Substitutions in a minibinder against a YecH family metal-binding protein

Target, a bacterial YecH family metal-binding protein: MSEDNKQIHGHAVMDMMIAADKPYSRETLRAEIIQRYGEDARFYTCSASDLDADELIDFLEAHGKFAGADSSFRVDPSKRCADDE

Starting binder: SNMSKAELKALLREAAKNIKIKDAELTKAALRKSKTKKLYFKIQVALMKALQAGMSDKTIKEAIKEVAKENGVELSDKSADALIEVAKEWLAHP

Predicted complex (target, then binder):
């Protein structure tokens, strides 16, 4: 089993943010993703795959998953559930 | 939040720096394949933002075709419609 071939679902990152229960900037979010999953981690959602951390953040932002200012945002837990439908 | 056509075009210009937009390869089926999804990712993100902001399909299509033309590509209505439809699918099924 090669962990380099496994992609991490975007749900995991949203769950990480919810569990941390604190606001993020893009920079702190990127740093925590890299710290937890590694610099070479790849991510997927229902619609997108083979994303690096920056691309995942862009995707989640564009999908409307983040609430708050650009320098201090969170995931609203109610918006996390729409991903599987 | 509101987004202007000019703001969308700026995002599309930035996205286009990393790819060569080609009309002949843009169908909904092609855009769903993983290599093509990755290639057009930044364009899809820009379109998602425009759709979330309430921009009409007509205005989005104008912006796509204008940026494509700036890059030497006359993008067909079919290709532009395919890009928009896939972005709507991304919003519905993240």
């Amino acid at each position: 089993m090669s962990e380099d071939n496994k992609q991490i679902h975007g749900h995991a990152v949203m769950d990480m943010m919810i569990a941390a229960d604190k606001p993020y900037s893009r920079e702190t979010l990127r740093a925590e993703i890299i710290q937890r999953y590694g610099e070479d981690a790849r991510f997927y959602t229902c619609s997108a795959s083979d994303l690096d951390a920056d691309e995942l953040i862009d995707f989640l932002e564009a999908h409307g998953k983040f609430a708050g200012a650009d320098s201090s945002f969170r995931v609203d837990p109610s918006k996390r559930c729409a991903d599987d439908e | 939040s509101n987004m202007s056509k000019a703001e969308l075009k700026a995002l599309l210009r930035e996205a286009a720096k990393n790819i060569k937009i080609k009309d002949a390869e843009l169908t909904k089926a092609a855009l769903r394949k993983s290599k093509t999804k990755k290639l057009y990712f930044k364009i899809q993100v820009a379109l998602m933002k425009a759709l979330q902001a309430g921009m009409s399909d007509k205005t989005i299509k104008e912006a796509i075709k204008e940026v494509a033309k700036e890059n030497g590509v006359e993008l067909s209505d079919k290709s532009a419609d395919a890009l928009i439809e896939v972005a709507k699918e991304w919003l519905a099924h993240p």

All structures and binding outcomes described here came from computation, and none was measured in an experiment.

Step 1. Changing Phe41 to Met, in the binder's third helix, was disfavored by the calculation. The substitution traded a rigid aromatic ring for a slimmer, flexible hydrophobic chain. Neither design could be placed reliably on the target, so no particular contact could account for the difference. The starting design remained the incumbent, the best design so far and the basis for the next step.

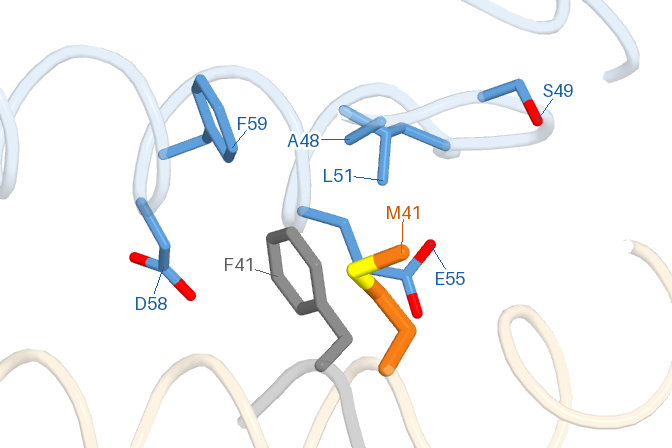
Binder Phe41 to Met, with the old side chain in gray, the new one in orange and target residues, including Leu51, Glu55 and Phe59, in blue. The close-ups each come from a single predicted structure, whose polar contacts are dashed; some don't hold up in repeat predictions, and the text doesn't count them.

Step 2. With Leu91 to Glu, in the fifth helix, the binder underperformed in silico. A carboxylate replaced a hydrophobic side chain, which can be costly if the position is shielded from water. The binding geometry was uncertain before and after, leaving that explanation untested, and Leu91 stayed.

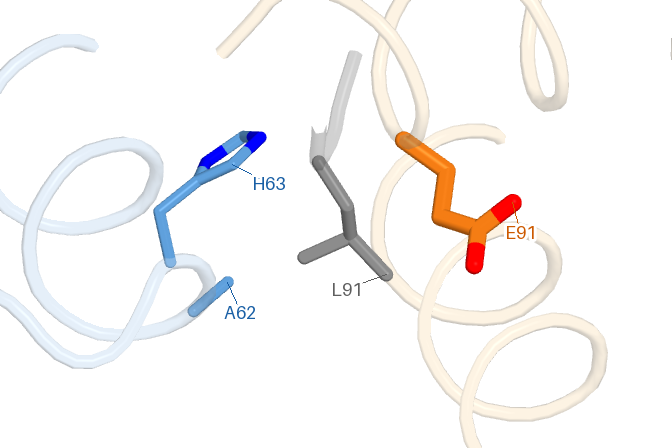
Binder Leu91 to Glu, shown with target Ala62 and His63.

Step 3. Lys42 to Pro, in the third helix, gave a poorer predicted binder and was dropped. Proline lacks the amide hydrogen needed for helical hydrogen bonding, and it also removed a positive charge. Either might have mattered, but there were no dependable contacts to compare.

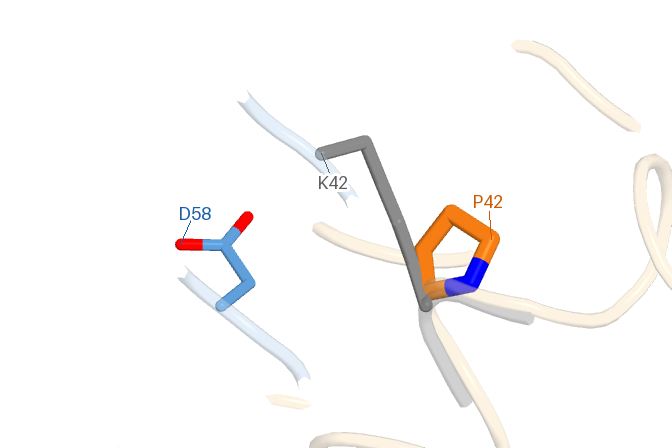
Binder Lys42 to Pro, shown with target Asp58.

Step 4. Leu91 to Met was predicted to diminish binding. Methionine preserved the hydrophobic character while giving up leucine's branched shape, so hydrophobicity alone did not appear sufficient here. The binder's placement was still unresolved, and the incumbent stood.

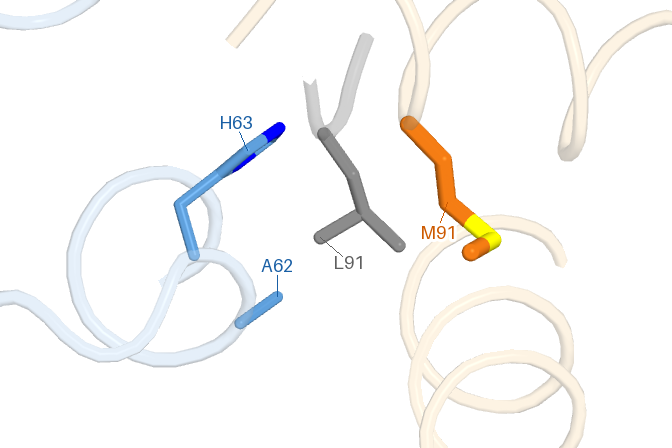
Binder Leu91 to Met, shown with target Ala62 and His63.

Step 5. The variant carrying Leu91 to His was predicted to bind worse and was set aside. A polar ring thus joined an acid and a flexible hydrophobic chain in falling short of leucine. This suggested a preference for leucine's shape, although no trustworthy complex showed why.

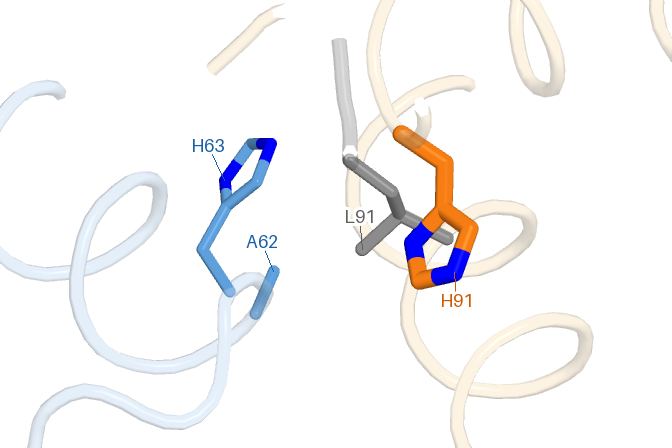
Binder Leu91 to His, shown with target Ala62 and His63.

Step 6. Phe41 to Trp, Lys49 to Glu and Gln52 to Phe, all in the third helix, together underperformed in silico. They enlarged one ring, reversed a charge and exchanged an amide for another ring. With the binding mode still undefined, their effects could not be separated, and none was kept.

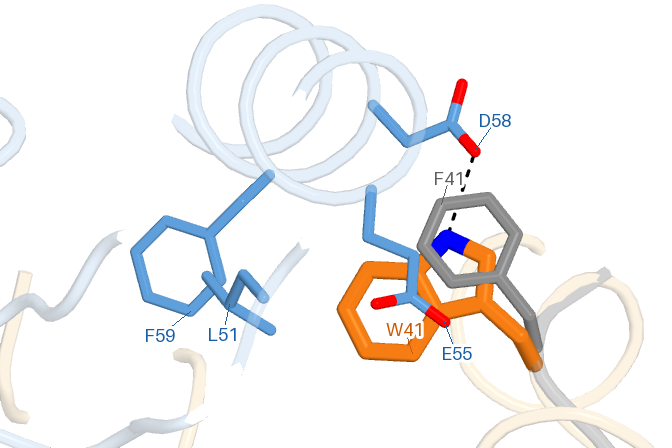
Binder Phe41 to Trp, with the old binder laid onto the new pose, beside target Leu51, Glu55, Asp58 and Phe59.

Step 7. Replacing Phe41 with Lys yielded a poorer predicted binder. Like methionine, lysine is flexible and lacks a ring, and both results were consistent with a preference for phenylalanine. No reliable contacts supported that inference, but Phe41 was retained.

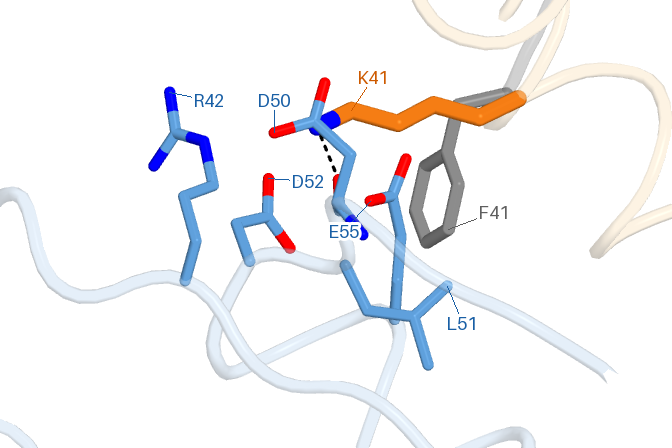
Binder Phe41 to Lys, with the old binder laid onto the new pose, beside target Asp50, Leu51, Asp52 and Glu55.

Step 8. Trp90 to Gln, in the fifth helix, was disfavored by the calculation and discarded. A broad aromatic surface gave way to a smaller polar amide. The models were too uncertain to show whether the cost arose at the interface or within the binder.

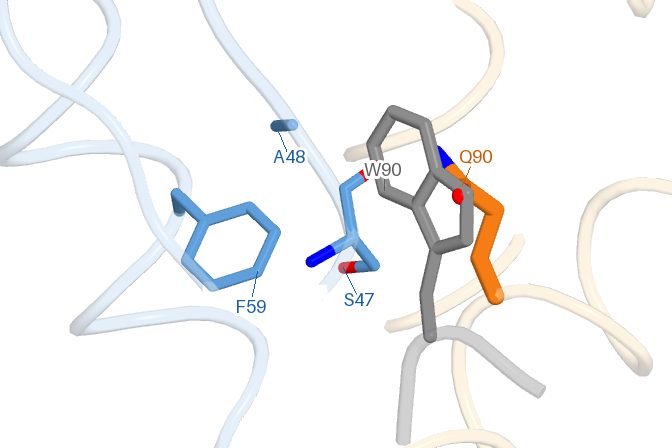
Binder Trp90 to Gln, shown with target Ser47, Ala48 and Phe59.

Step 9. The combination of Lys38 to Phe, Gln52 to Asn and Glu89 to Arg was predicted to bind worse. It removed a positive charge and shortened an amide in the third helix, and reversed a charge in the fifth. No convincing docking arrangement emerged to single out a cause, so the starting design remained the incumbent.

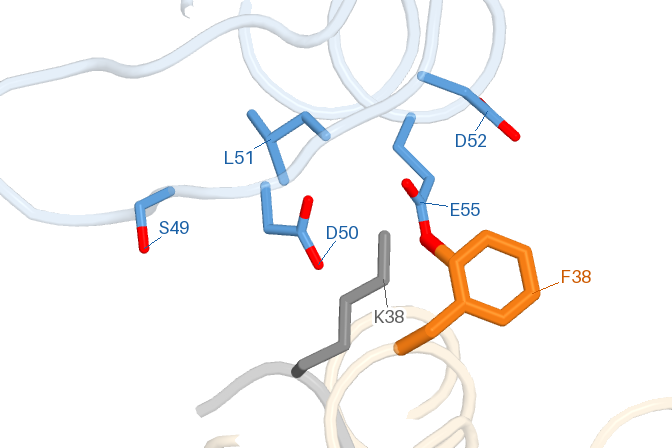
Binder Lys38 to Phe, shown with target Asp50, Leu51, Asp52 and Glu55.

Step 10. Gln52 to Asn on its own outperformed the incumbent in silico and replaced it. The complex now had a well-defined geometry, in which Asn52 formed a hydrogen bond to the backbone of target Ala62. Asparagine is one methylene shorter than glutamine and may have held its amide at a more suitable distance. The result also implied that the setback in step 9 came from one or both of the accompanying substitutions.

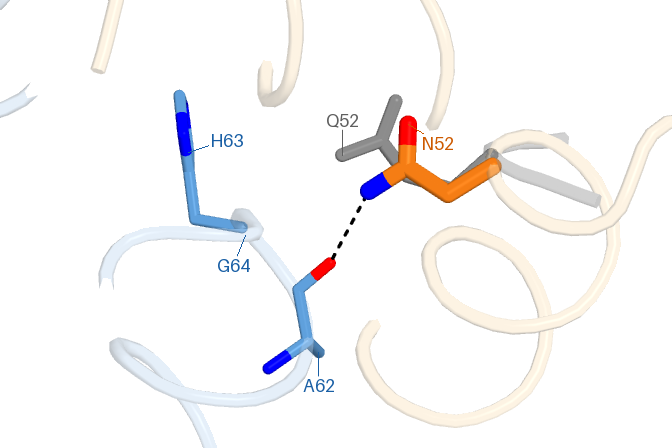
Binder Gln52 to Asn, shown with target Ala62, His63 and Gly64.

Step 11. Lys38 to Tyr, Phe41 to Met and Lys49 to Glu together were predicted to diminish binding sharply. In the incumbent, Lys38 formed a salt bridge with target Glu55 and a hydrogen bond to the backbone of Asp50. Phe41 rested against target Ala48, Leu51, Glu55 and Phe59, while Lys49 paired with Glu61 and touched Ala62. The variant lost its defined placement and was rejected. Removing lysines that faced acidic residues, and introducing an acid near Glu61, plausibly compounded the loss of the ring, though no single substitution could be blamed.

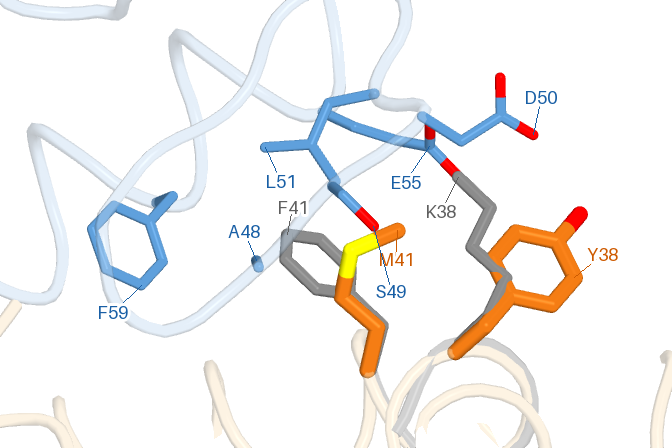
Binder Phe41 to Met and Lys38 to Tyr, with the variant laid onto the earlier design's pose, beside target Asp50, Leu51, Glu55 and Phe59.

Step 12. A variant with Lys37 to Ile, Lys38 to Ser and Phe41 to Leu was a far poorer predicted binder. The Lys37 side chain had donated a hydrogen bond to the backbone of target Ser47, which isoleucine cannot do. Serine could not reproduce the Lys38 salt bridge, and leucine offered less surface than Phe41. These combined losses may explain why the model no longer settled on a binding mode. The Asn52 design stayed the incumbent.

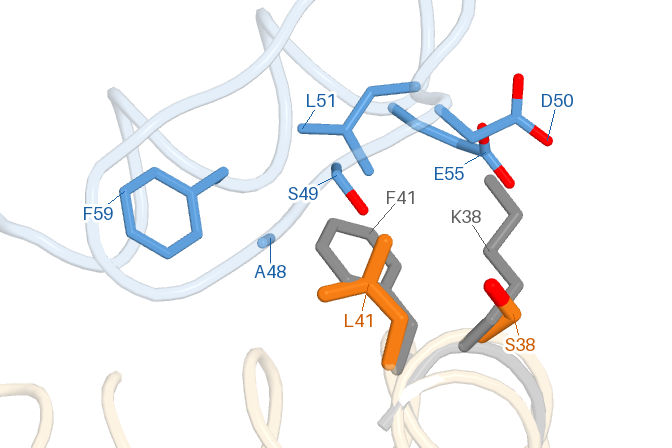
Binder Phe41 to Leu and Lys38 to Ser, with the variant laid onto the earlier design's pose, beside target Asp50, Leu51, Glu55 and Phe59.

Step 13. Pro94 to Leu, at the binder's C-terminus, was predicted to boost binding greatly and was carried forward. Proline had touched target Asp83 and made backbone-to-backbone hydrogen bonds with Cys46 and Ser47. Leucine kept the Cys46 bond and Asp83 contact, and also nestled against target His9, His11, Thr45, Phe59, Leu60, His63 and Lys65. The bonds to Ser47 from binder positions 93 and 94 disappeared. The wider packing may have outweighed that loss, and release from proline's backbone constraint may also have helped.

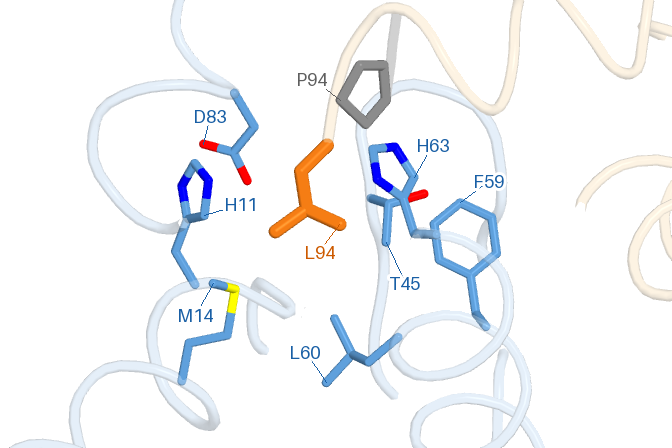
Binder Pro94 to Leu, shown with target His11, Thr45, Phe59, Leu60, His63 and Asp83.

Step 14. Lys38 to Thr, Phe41 to Met and Met48 to Arg were, as a set, strongly disfavored by the calculation. Besides removing the Lys38 salt bridge and the Phe41 ring, the set put a charge where Met48 had lain against target Phe59, Ala62 and His63. Arginine was probably ill suited to that largely nonpolar patch, but its share of the effect was unknown. The variant could not be positioned with confidence, and the Leu94 design remained the incumbent.

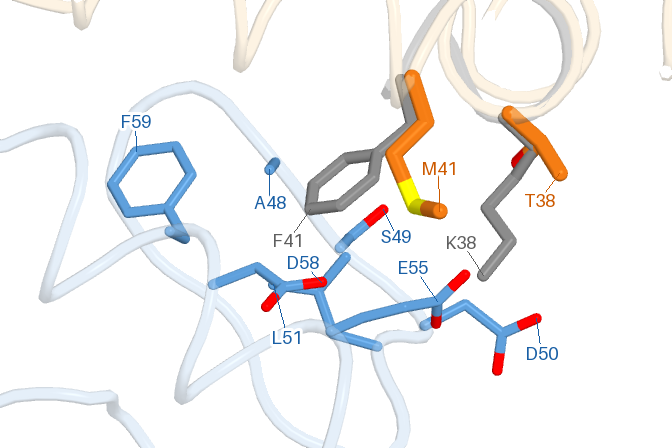
Binder Lys38 to Thr and Phe41 to Met, with the variant laid onto the earlier design's pose, beside target Asp50, Leu51, Glu55 and Phe59.

Step 15. Leu8 to Phe, Ala24 to Gly and Leu94 to Ser together produced a better predicted binder, which became the incumbent. Position 8, in the first helix, and position 24, in a loop, made no persistent target contact before or after. Ser94 retained leucine's contacts with target Phe59 and His63 but lost the rest, and its backbone hydrogen bonded to His63 instead of Cys46. Binder Lys37 left the backbone of target Ser47 for that of Asp50 and formed a salt bridge with Asp50, although it also approached the like-charged Arg42. Binder Lys38 lost its bond to Asp50, and His93 its contact with Cys46. These mixed changes did not clearly explain the gain, and no substitution could be credited individually.

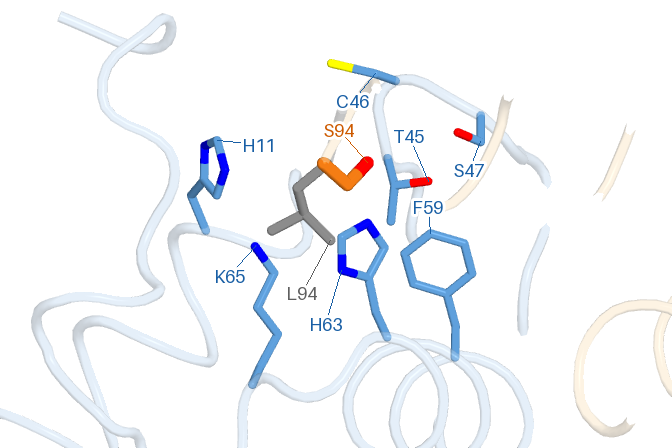
Binder Leu94 to Ser, shown with target His11, Thr45, Cys46, Phe59 and His63.

Step 16. Ser94 to Gln left predicted binding essentially unchanged. The contacts with target Phe59 and His63 gave way to a hydrogen bond from the binder's backbone to target Lys65. The terminus therefore seemed to tolerate more than one arrangement, and the incumbent kept Ser94.

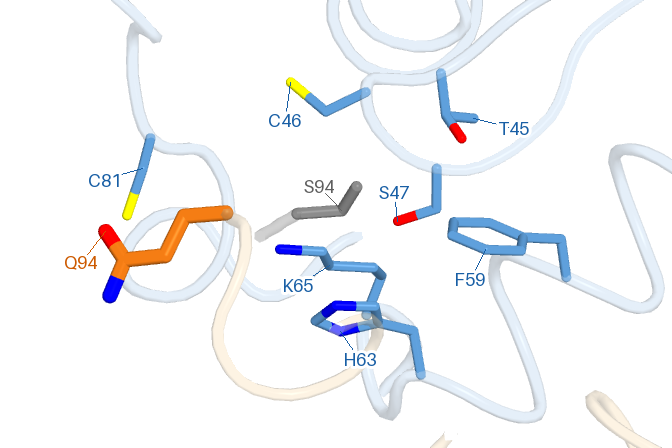
Binder Ser94 to Gln, shown with target Phe59, His63 and Lys65.

The best design overall came from step 15 and carried Phe8, Gly24, Asn52 and Ser94. It was predicted to bind far better than the starting design, with a confidently modelled interface.

Final binder: SNMSKAEFKALLREAAKNIKIKDGELTKAALRKSKTKKLYFKIQVALMKALNAGMSDKTIKEAIKEVAKENGVELSDKSADALIEVAKEWLAHS

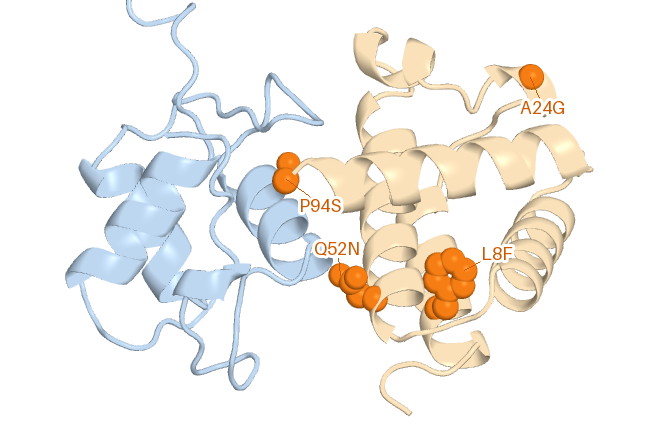
The whole final complex, with the target in pale blue, the binder in pale orange and side chains that differ from the start as orange spheres.

The predictions favored a binder that covered the target surface around Phe59, Ala62 and His63 with hydrophobic side chains. From the binder's third helix, aromatic Phe41 met target Leu51, Glu55 and Phe59, Val45 met Asp58 and Ala62, and Met48 met Phe59, Ala62 and His63. From the fifth, Trp90 lay against target Ser47, Ala48 and Phe59 and Leu91 against His63, with both backbones hydrogen bonding to His63.

Around this core, the models favored a short amide at binder position 52, reaching the backbone of target Ala62 and His63. They also supported lysines at 37 and 38, opposite target Asp50 and Glu55, although these were only ever replaced alongside other residues. At position 94, leucine was strongly preferred to proline, while serine and glutamine were comparably tolerated in the presence of Phe8 and Gly24.

The calculations argued against proline at binder position 42 and against the replacements tried for Phe41, Trp90 and Leu91, though those single substitutions were judged while the binding mode was uncertain. The largest predicted losses came from removing Lys38 and Phe41 together, along with Lys37, Met48 or Lys49, so the predictions favored keeping that face of the third helix intact.